Editing a helical minibinder against a peptidase A2 domain-containing protein

The target, a peptidase A2 domain-containing protein from Halanaerobiaceae: MTFKIQIKDNLPFVQMKVQYKDKEKMLKNVLVDTGSASSILKGELVREIGIKPEPEDILGSVRGVGGSEFVYIKRVDLLSIGDIIVDDFKIDVGEMDYGFDIDAIIGMDFLQKTGAIIDLHNCSISR

The 65-residue starting binder: NIAMTKSFLLKSQDAFLQYVAAGDKRGIRSILKVMEDVIEDIEDPKLKKEAQEMLQNNREIAAQQ

This is the structural model for those sequences.
């Protein structure tokens, strides 16, 4: 099946479901970014489903425009864009305060693992 | 677990000081938020007090940046 990409400010956005333990949340403004090695969730939003930093979490630093972002790494039970699904996936969680409406970035780790096909002409994503 | 919490506090303090030395204001803000969240959940009262003092000292350092 194919799923719609929404173009916002000339960038490709999708909706993505995240499941953590017994809870799930739909993230509405997820940037598809082949230029990012890793995927990252906005901590403020995923706190609603119990994702929060814990002492045993692996810590990281992601360098970007305007400085670094300190992240913690979680293993979520499921990420899905329609039927494009990954289970038991390690993902960064960060503040993601970039001055525009963004809930997550999906990068090459998700895209390569799922075999996602991005059709920018038809604004669709499929596997 | 007190040992895992102490390890976290040491690692995060090291990262905080590196951000300060680099003048990395975004790094400073983001690590303070993570530290605050973990410290809030500390159950051991003595460790929590020590961690809260560390966080307050870090906030004072950050305010001078």
């Amino acid at each position: 099946m194919t799923f719609k990409i929404q173009i916002k400010d000339n960038l490709p956005f999708v909706q993505m479901k995240v499941q953590y333990k017994d809870k799930e949340k739909m993230l509405k403004n997820v940037l598809v970014d082949t230029g990012s090695a890793s995927s990252i969730l906005k901590g403020e939003l995923v706190r609603e489903i119990g994702i929060k930093p814990e002492p045993e979490d692996i810590l990281g630093s992601v360098r970007g425009v305007g400085g670094s972002e300190f992240v913690y790494i979680k293993r979520v039970d499921l990420l899905s864009i329609g039927d494009i699904i990954v289970d038991d996936f390690k993902i960064d969680v960060g503040e993601m305060d970039y001055g525009f409406d963004i809930d997550a970035i999906i990068g090459m780790d998700f895209l390569q693992k799922t075999g996602a096909i991005i059709d920018l002409h038809n604004c669709s994503i499929s596997r | 677990n007190i040992a895992m919490t102490k390890s976290f506090l040491l690692k995060s303090q090291d990262a905080f000081l590196q951000y300060v030395a680099a003048g990395d204001k975004r790094g400073i803000r983001s690590i303070l938020k993570v530290m605050e969240d973990v410290i809030e959940d500390i159950e051991d009262p003595k460790l929590k007090k020590e961690a809260q003092e560390m966080l307050q000292n870090n906030r004072e350092i950050a305010a001078q940046q």

The site on the target included strand residues Leu59, Ser61, Ser68, Phe70 and Tyr72, a loop running through Pro53 and Pro55, and the charged Arg47, Lys52, Glu95 and Asp97. The binder met it with its first two helices and the loop between them. All structures and binding effects here were computational estimates, not measurements. Each round edited the parent, meaning the best design up to that point.

Round 1 was p.Tyr19Arg + p.Arg26Val. In the binder's first helix, Tyr19 hydrogen-bonded to target Ser61 and lay against Ser68 and Phe70. In its second, Arg26 hydrogen-bonded to the backbone of target Val65 and touched Gly66. The pair was predicted to bind far worse. No reliable pose emerged, and either edit could have been responsible.

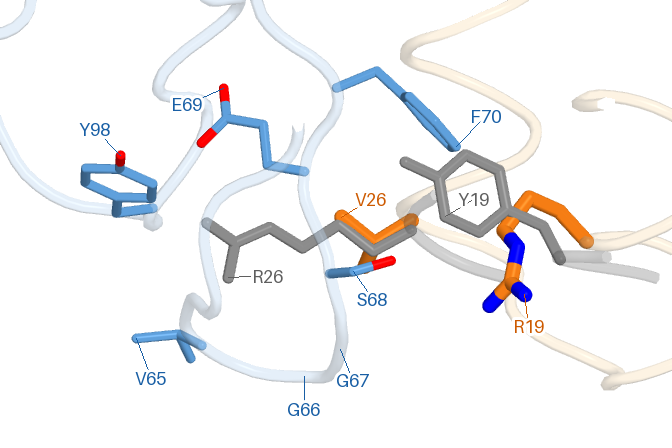
Binder edits p.Tyr19Arg + p.Arg26Val near target Val65 to Phe70 and Tyr98, with old side chains gray, new ones orange and target residues blue. Throughout, dashed lines are the polar contacts of just the one model drawn; the text follows the consensus of the predictions, so the two can differ.

Round 2, p.Arg29Ile, replaced a second-helix arginine that formed a salt bridge with target Glu95. Binding was predicted to be much weaker, and the binder could not be placed with confidence. Perhaps a branched hydrocarbon suited this acidic edge poorly.

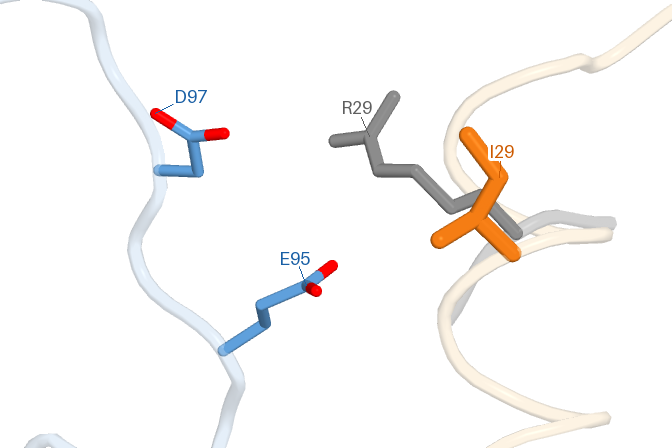
Binder p.Arg29Ile beside target Glu95 and Asp97.

In round 3, p.Val34Thr changed a second-helix residue resting on target Pro53 and Phe70. This was predicted to be very harmful, and left no dependable pose. Threonine is nearly valine's shape, so the likely problem was a hydroxyl placed between nonpolar rings, where it would shed water without finding a partner.

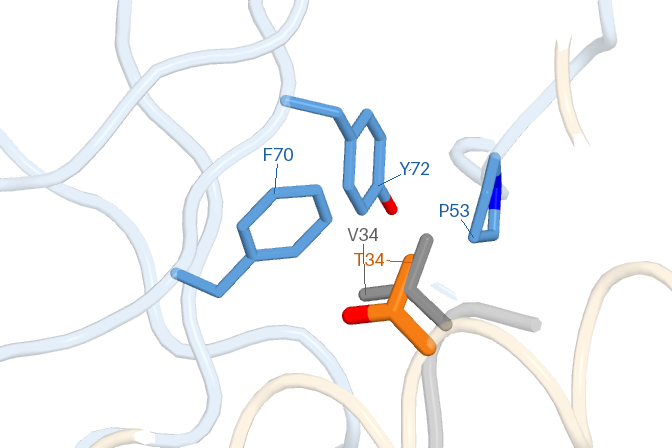
Binder p.Val34Thr with target Pro53, Phe70 and Tyr72.

Round 4 tried p.Arg26Glu, at the binder arginine that reached target Val65 and Gly66. The variant was predicted to bind far more weakly, with its placement uncertain. Glutamate cannot donate a hydrogen bond to a backbone carbonyl as arginine can. Neither could the valine of round 1, so losing that bond may have mattered both times.

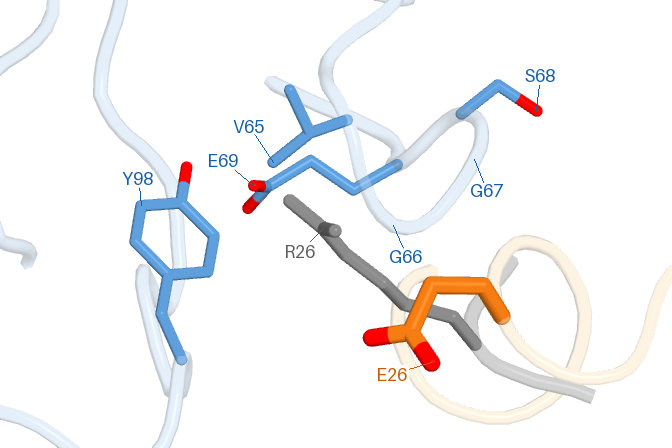
Binder p.Arg26Glu near target Val65 to Glu69 and Tyr98.

Round 5, p.Tyr19Ala, removed the binder ring and hydroxyl that met target Ser61, Ser68 and Phe70. Much worse binding was predicted. Ala19 made no lasting contact, and binder Phe8, Val34 and Val38 lost touch with target Leu59, Phe70 and Pro55, respectively. New contacts, including a salt bridge from binder Glu40 to target Arg47, did not compensate. The tyrosine probably helped seat the whole binder.

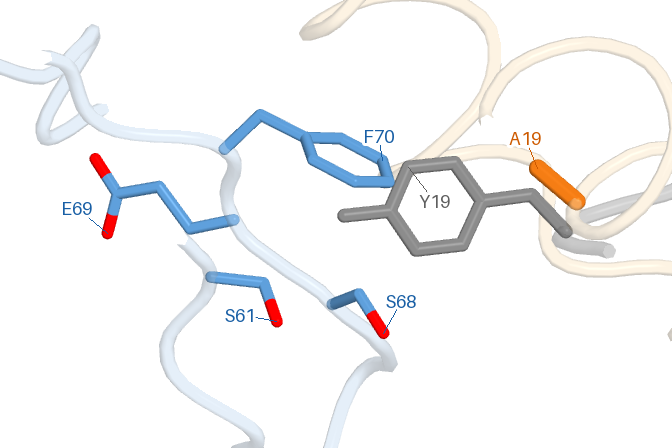
Binder p.Tyr19Ala with target Ser61, Ser68, Glu69 and Phe70.

For round 6, p.Phe8Tyr added a hydroxyl to a first-helix ring that sat against target Pro55 and Leu59. It was predicted to be strongly harmful, and no trustworthy pose was found. That nonpolar patch may have had neither room nor a partner for the hydroxyl.

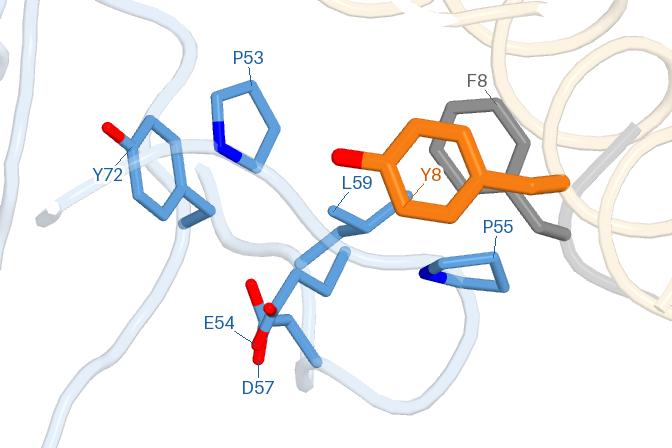
Binder p.Phe8Tyr among target Pro53, Glu54, Pro55, Asp57, Leu59 and Tyr72.

Round 7 combined p.Gly27Tyr + p.Arg29His in the second helix. Binder Gly27 shared a backbone-to-backbone hydrogen bond with target Ser68, while Arg29 paired with target Glu95. The combination was predicted to bind far worse and gave no convincing pose. Such a close backbone approach plausibly left no space for tyrosine, although the histidine's share could not be separated.

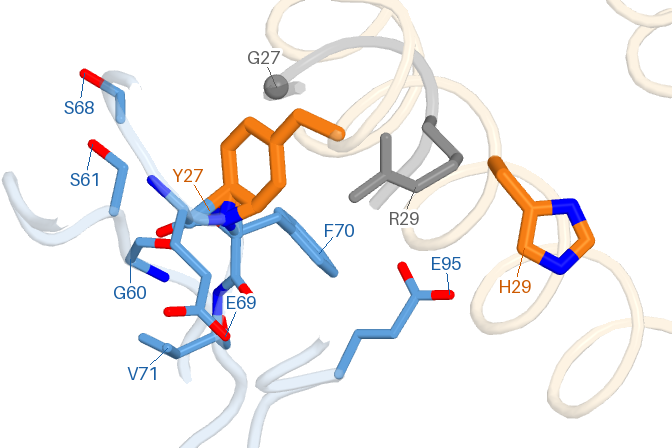
Binder p.Gly27Tyr + p.Arg29His near target Ser61, Ser68 to Val71 and Glu95.

Round 8 was p.Asp37Val, farther along the second helix, where the aspartate made a salt bridge with target Arg47 and touched Pro53. The design was predicted to bind better and became the parent. Val37 nestled against both target residues. Exposed salt bridges often contribute little because water competes for the charges, and covering the proline and the arginine's hydrocarbon stem was probably worth more.

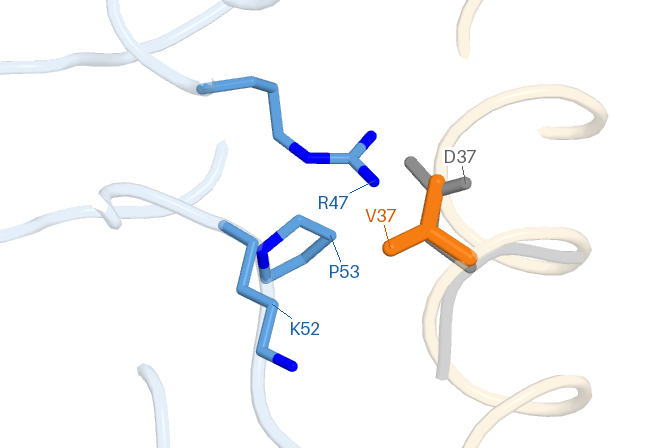
Binder p.Asp37Val with target Arg47, Lys52 and Pro53.

Round 9 brought p.Tyr19Phe + p.Val37Phe. Binder Tyr19 had its hydrogen bond to target Ser61 and contacts with Ser68 and Phe70, and Val37 leaned on target Arg47 and Pro53. Together the edits were predicted to be very harmful. Both rings kept the packing partners, but the Ser61 bond disappeared. Binder Thr5 and Val38 also lost target Pro55, while Arg29 gained a hydrogen bond to the backbone of target Asp97. The missing hydroxyl, the added bulk at 37, or both could have been responsible.

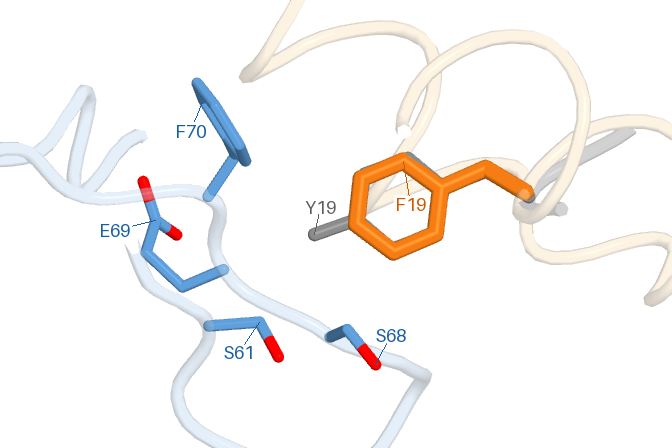
Binder p.Tyr19Phe with target Ser61, Ser68, Glu69 and Phe70.

Round 10, p.Leu10Glu, altered a first-helix residue with no steady target contact. It was predicted to be harmless but no improvement, so the parent stayed. Glu10 made no contact either, which probably explained the tolerance of a new charge.

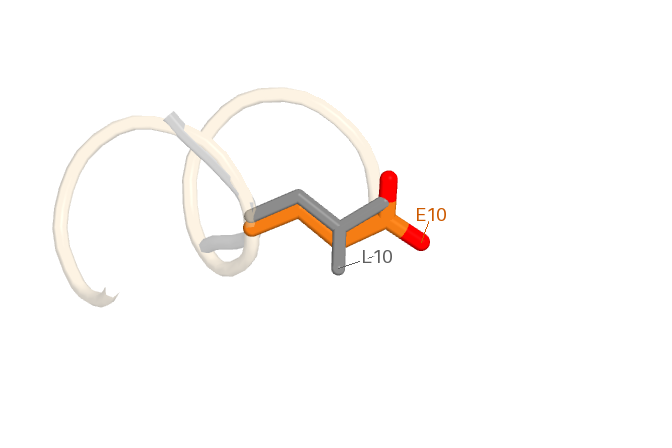
Binder p.Leu10Glu, with no target residue close enough to draw.

Round 11 paired p.Lys6Arg + p.Val34Ile. Binder Lys6, in the first helix, had no regular partner on the target, while Val34 now touched target Pro53, Phe70 and Tyr72. Predicted binding was about unchanged, and neither edit was kept. Arg6 remained out of contact, and Ile34 held the same neighbors and added target Val71. Taken with round 3, this suggested that nonpolar character mattered more at 34 than exact size.

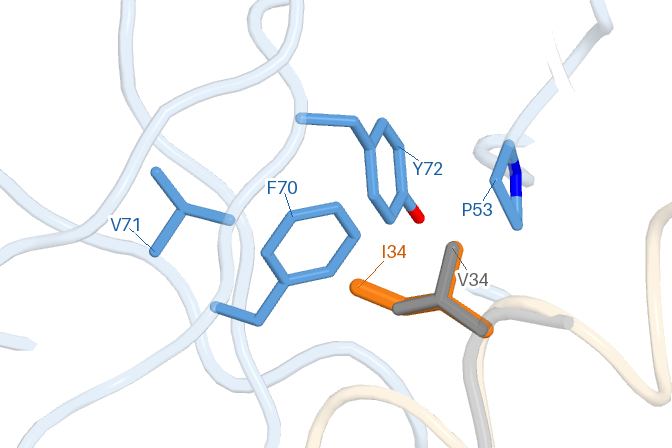
Binder p.Val34Ile with target Pro53, Phe70, Val71 and Tyr72.

In round 12, p.Asn1Asp changed the binder's first residue, which had no consistent contact with the target. The variant was predicted to bind about as well and was not adopted. Asp1 likewise stayed clear of the interface.

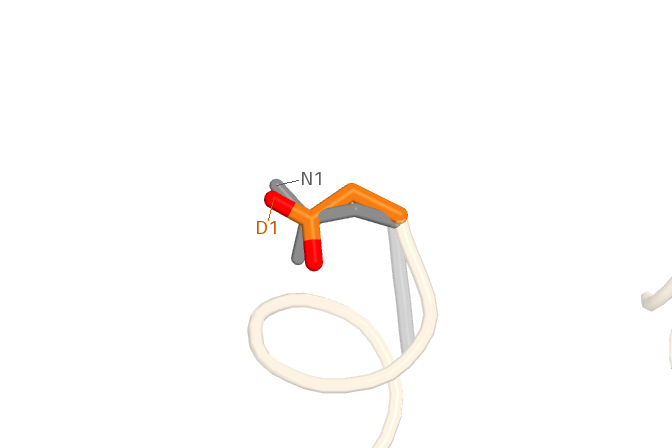
Binder p.Asn1Asp, with no target residue near enough to show.

Round 13 was p.Ile31Lys, at a second-helix residue lying on target Phe70. Far weaker binding was predicted, without a credible pose. Burying a charged amine between the binder and that ring would likely have been costly.

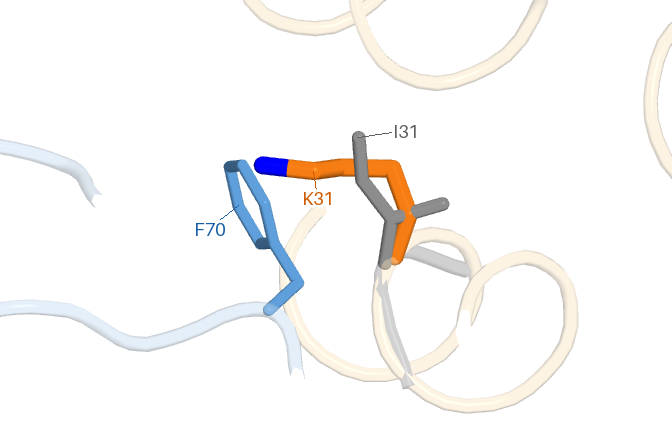
Binder p.Ile31Lys beside target Phe70, with the variant laid onto the parent's pose.

Round 14, p.Ile31Val, shortened the same binder side chain on target Phe70. This design was predicted to bind more tightly and became the parent. Val31 still touched the ring. Binder Met4 gained target Pro55 and binder Phe8 gained Pro53 and Glu54, while binder Val38 lost Glu54 and Pro55. Removing a methyl may have let the helices settle differently while keeping Phe70 covered.

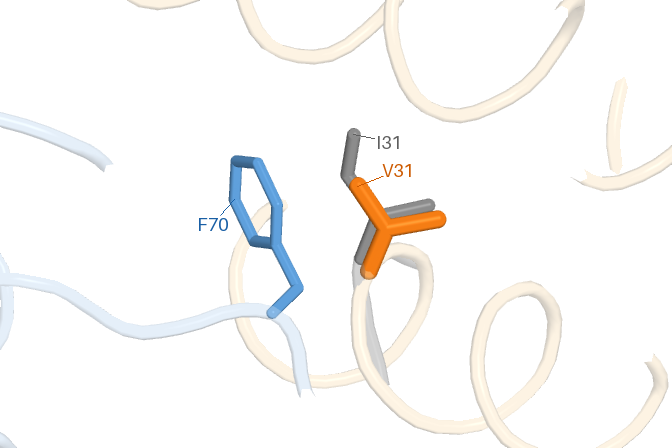
Binder p.Ile31Val beside target Phe70.

Round 15 tested p.Arg29Asp. In this parent, binder Arg29 only grazed target Glu95 and Asp97. The charge reversal was predicted to be roughly neutral, and was not carried forward. Asp29 had no stable contact, and binder Ser30 lost a backbone hydrogen bond involving target Glu95. The arginine apparently contributed little by then. Round 2 had used a different parent and a nonpolar replacement, and the contacts did not settle which difference mattered.

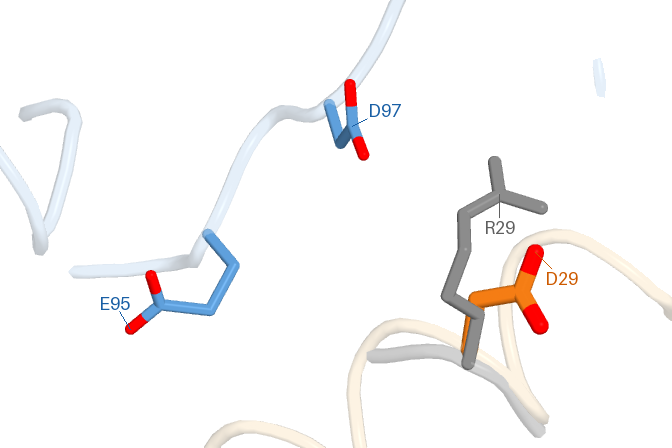
Binder p.Arg29Asp near target Glu95 and Asp97.

Round 16, p.Val31Gly, took away the binder side chain that met target Phe70. It was predicted to bind much worse, and no pose could be trusted. Glycine probably left a gap and weakened the helix. Among the residues tried at 31, a compact nonpolar one seemed the best fit.

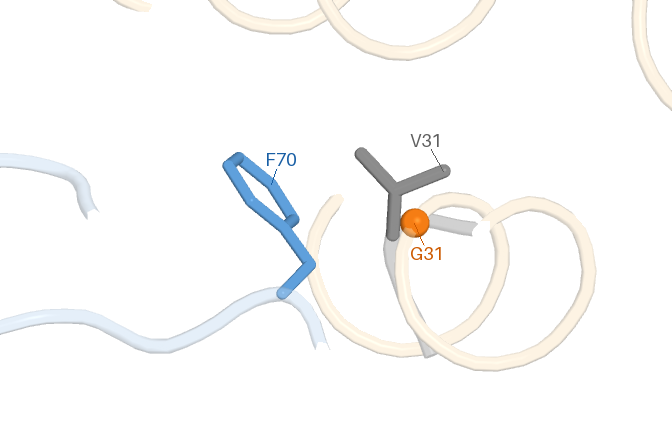
Binder p.Val31Gly beside target Phe70.

Round 17 was p.Val38Phe + p.Arg59Gln. Binder Val38, in the second helix, touched only target Pro53, and binder Arg59, in the third, had no steady target contact. The pair was predicted to be helpful, and both edits entered the parent. Phe38 spread across target Pro53, Glu54 and Pro55, while Gln59 stayed out of contact. Aromatic rings stack well on prolines, making Phe38 the likelier contributor, though it was never tested alone. The predicted gain came despite binder Lys33 approaching the like-charged target Arg47, and the loss of binder Ser30's bond to target Glu95.

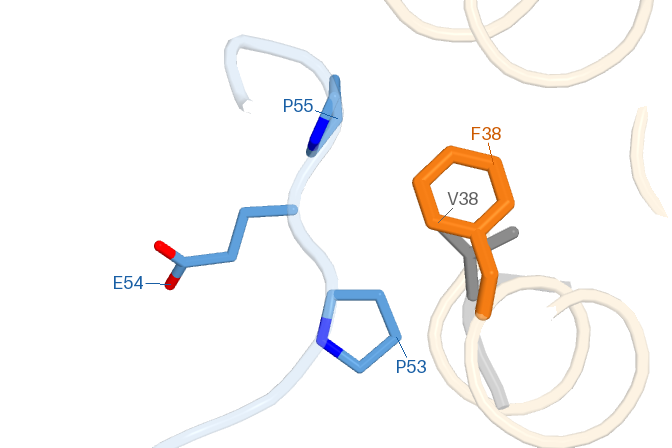
Binder p.Val38Phe with target Pro53, Glu54 and Pro55.

Round 18, p.Tyr19Ile, returned to the binder tyrosine that met target Ser61, Ser68 and Phe70. The variant was predicted to bind worse and was dropped. Ile19 merely brushed target Ser68, and binder Lys11 and Ser12 lost target Leu59 and Phe70, respectively. Every replacement at 19 gave up the Ser61 bond, so the tyrosine's reach and hydroxyl probably both counted.

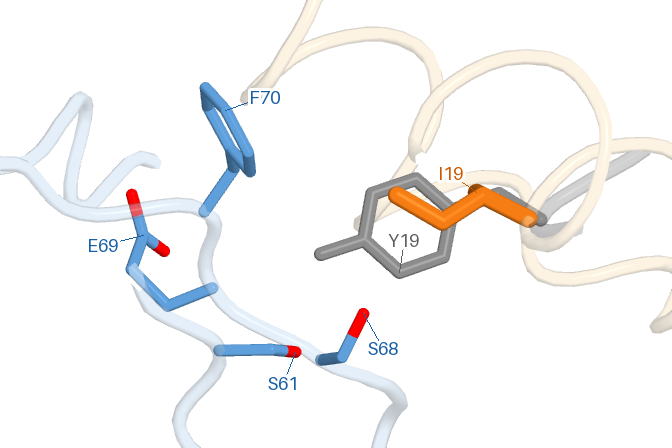
Binder p.Tyr19Ile with target Ser61, Ser68, Glu69 and Phe70.

The best design overall came from round 17 and carried p.Ile31Val + p.Asp37Val + p.Val38Phe + p.Arg59Gln. It was predicted to bind far better than the start, with a confidently modelled interface.

Its sequence: NIAMTKSFLLKSQDAFLQYVAAGDKRGIRSVLKVMEVFIEDIEDPKLKKEAQEMLQNNQEIAAQQ

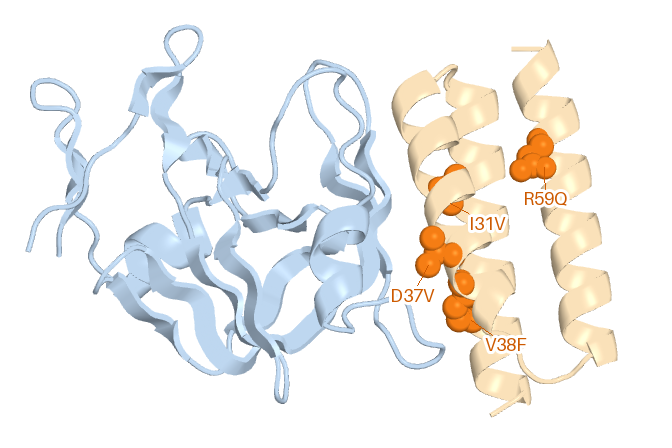
The whole final complex, with the target pale blue, the binder pale orange and the side chains that differ from the start as orange spheres.

For this target, the predictions favored nonpolar cover over Phe70 and the Pro53 to Pro55 loop. On the binder, that meant phenylalanine at 8 and probably 38, valine at 31 and 37, and valine or isoleucine at 34. Beside that patch they favored tyrosine at 19 to reach target Ser61, arginine at 26 by the target's Gly66 loop, and probably glycine at 27 for the backbone bond to target Ser68. Binder Arg29 ended up paired with target Asp97 but had seemed dispensable in one parent, and positions 1, 6 and 10 tolerated the edits tried. The predictions argued against hydroxyls at 8 or 34, charge or a missing side chain at 31, glutamate at 26, isoleucine at 29, and replacing Tyr19.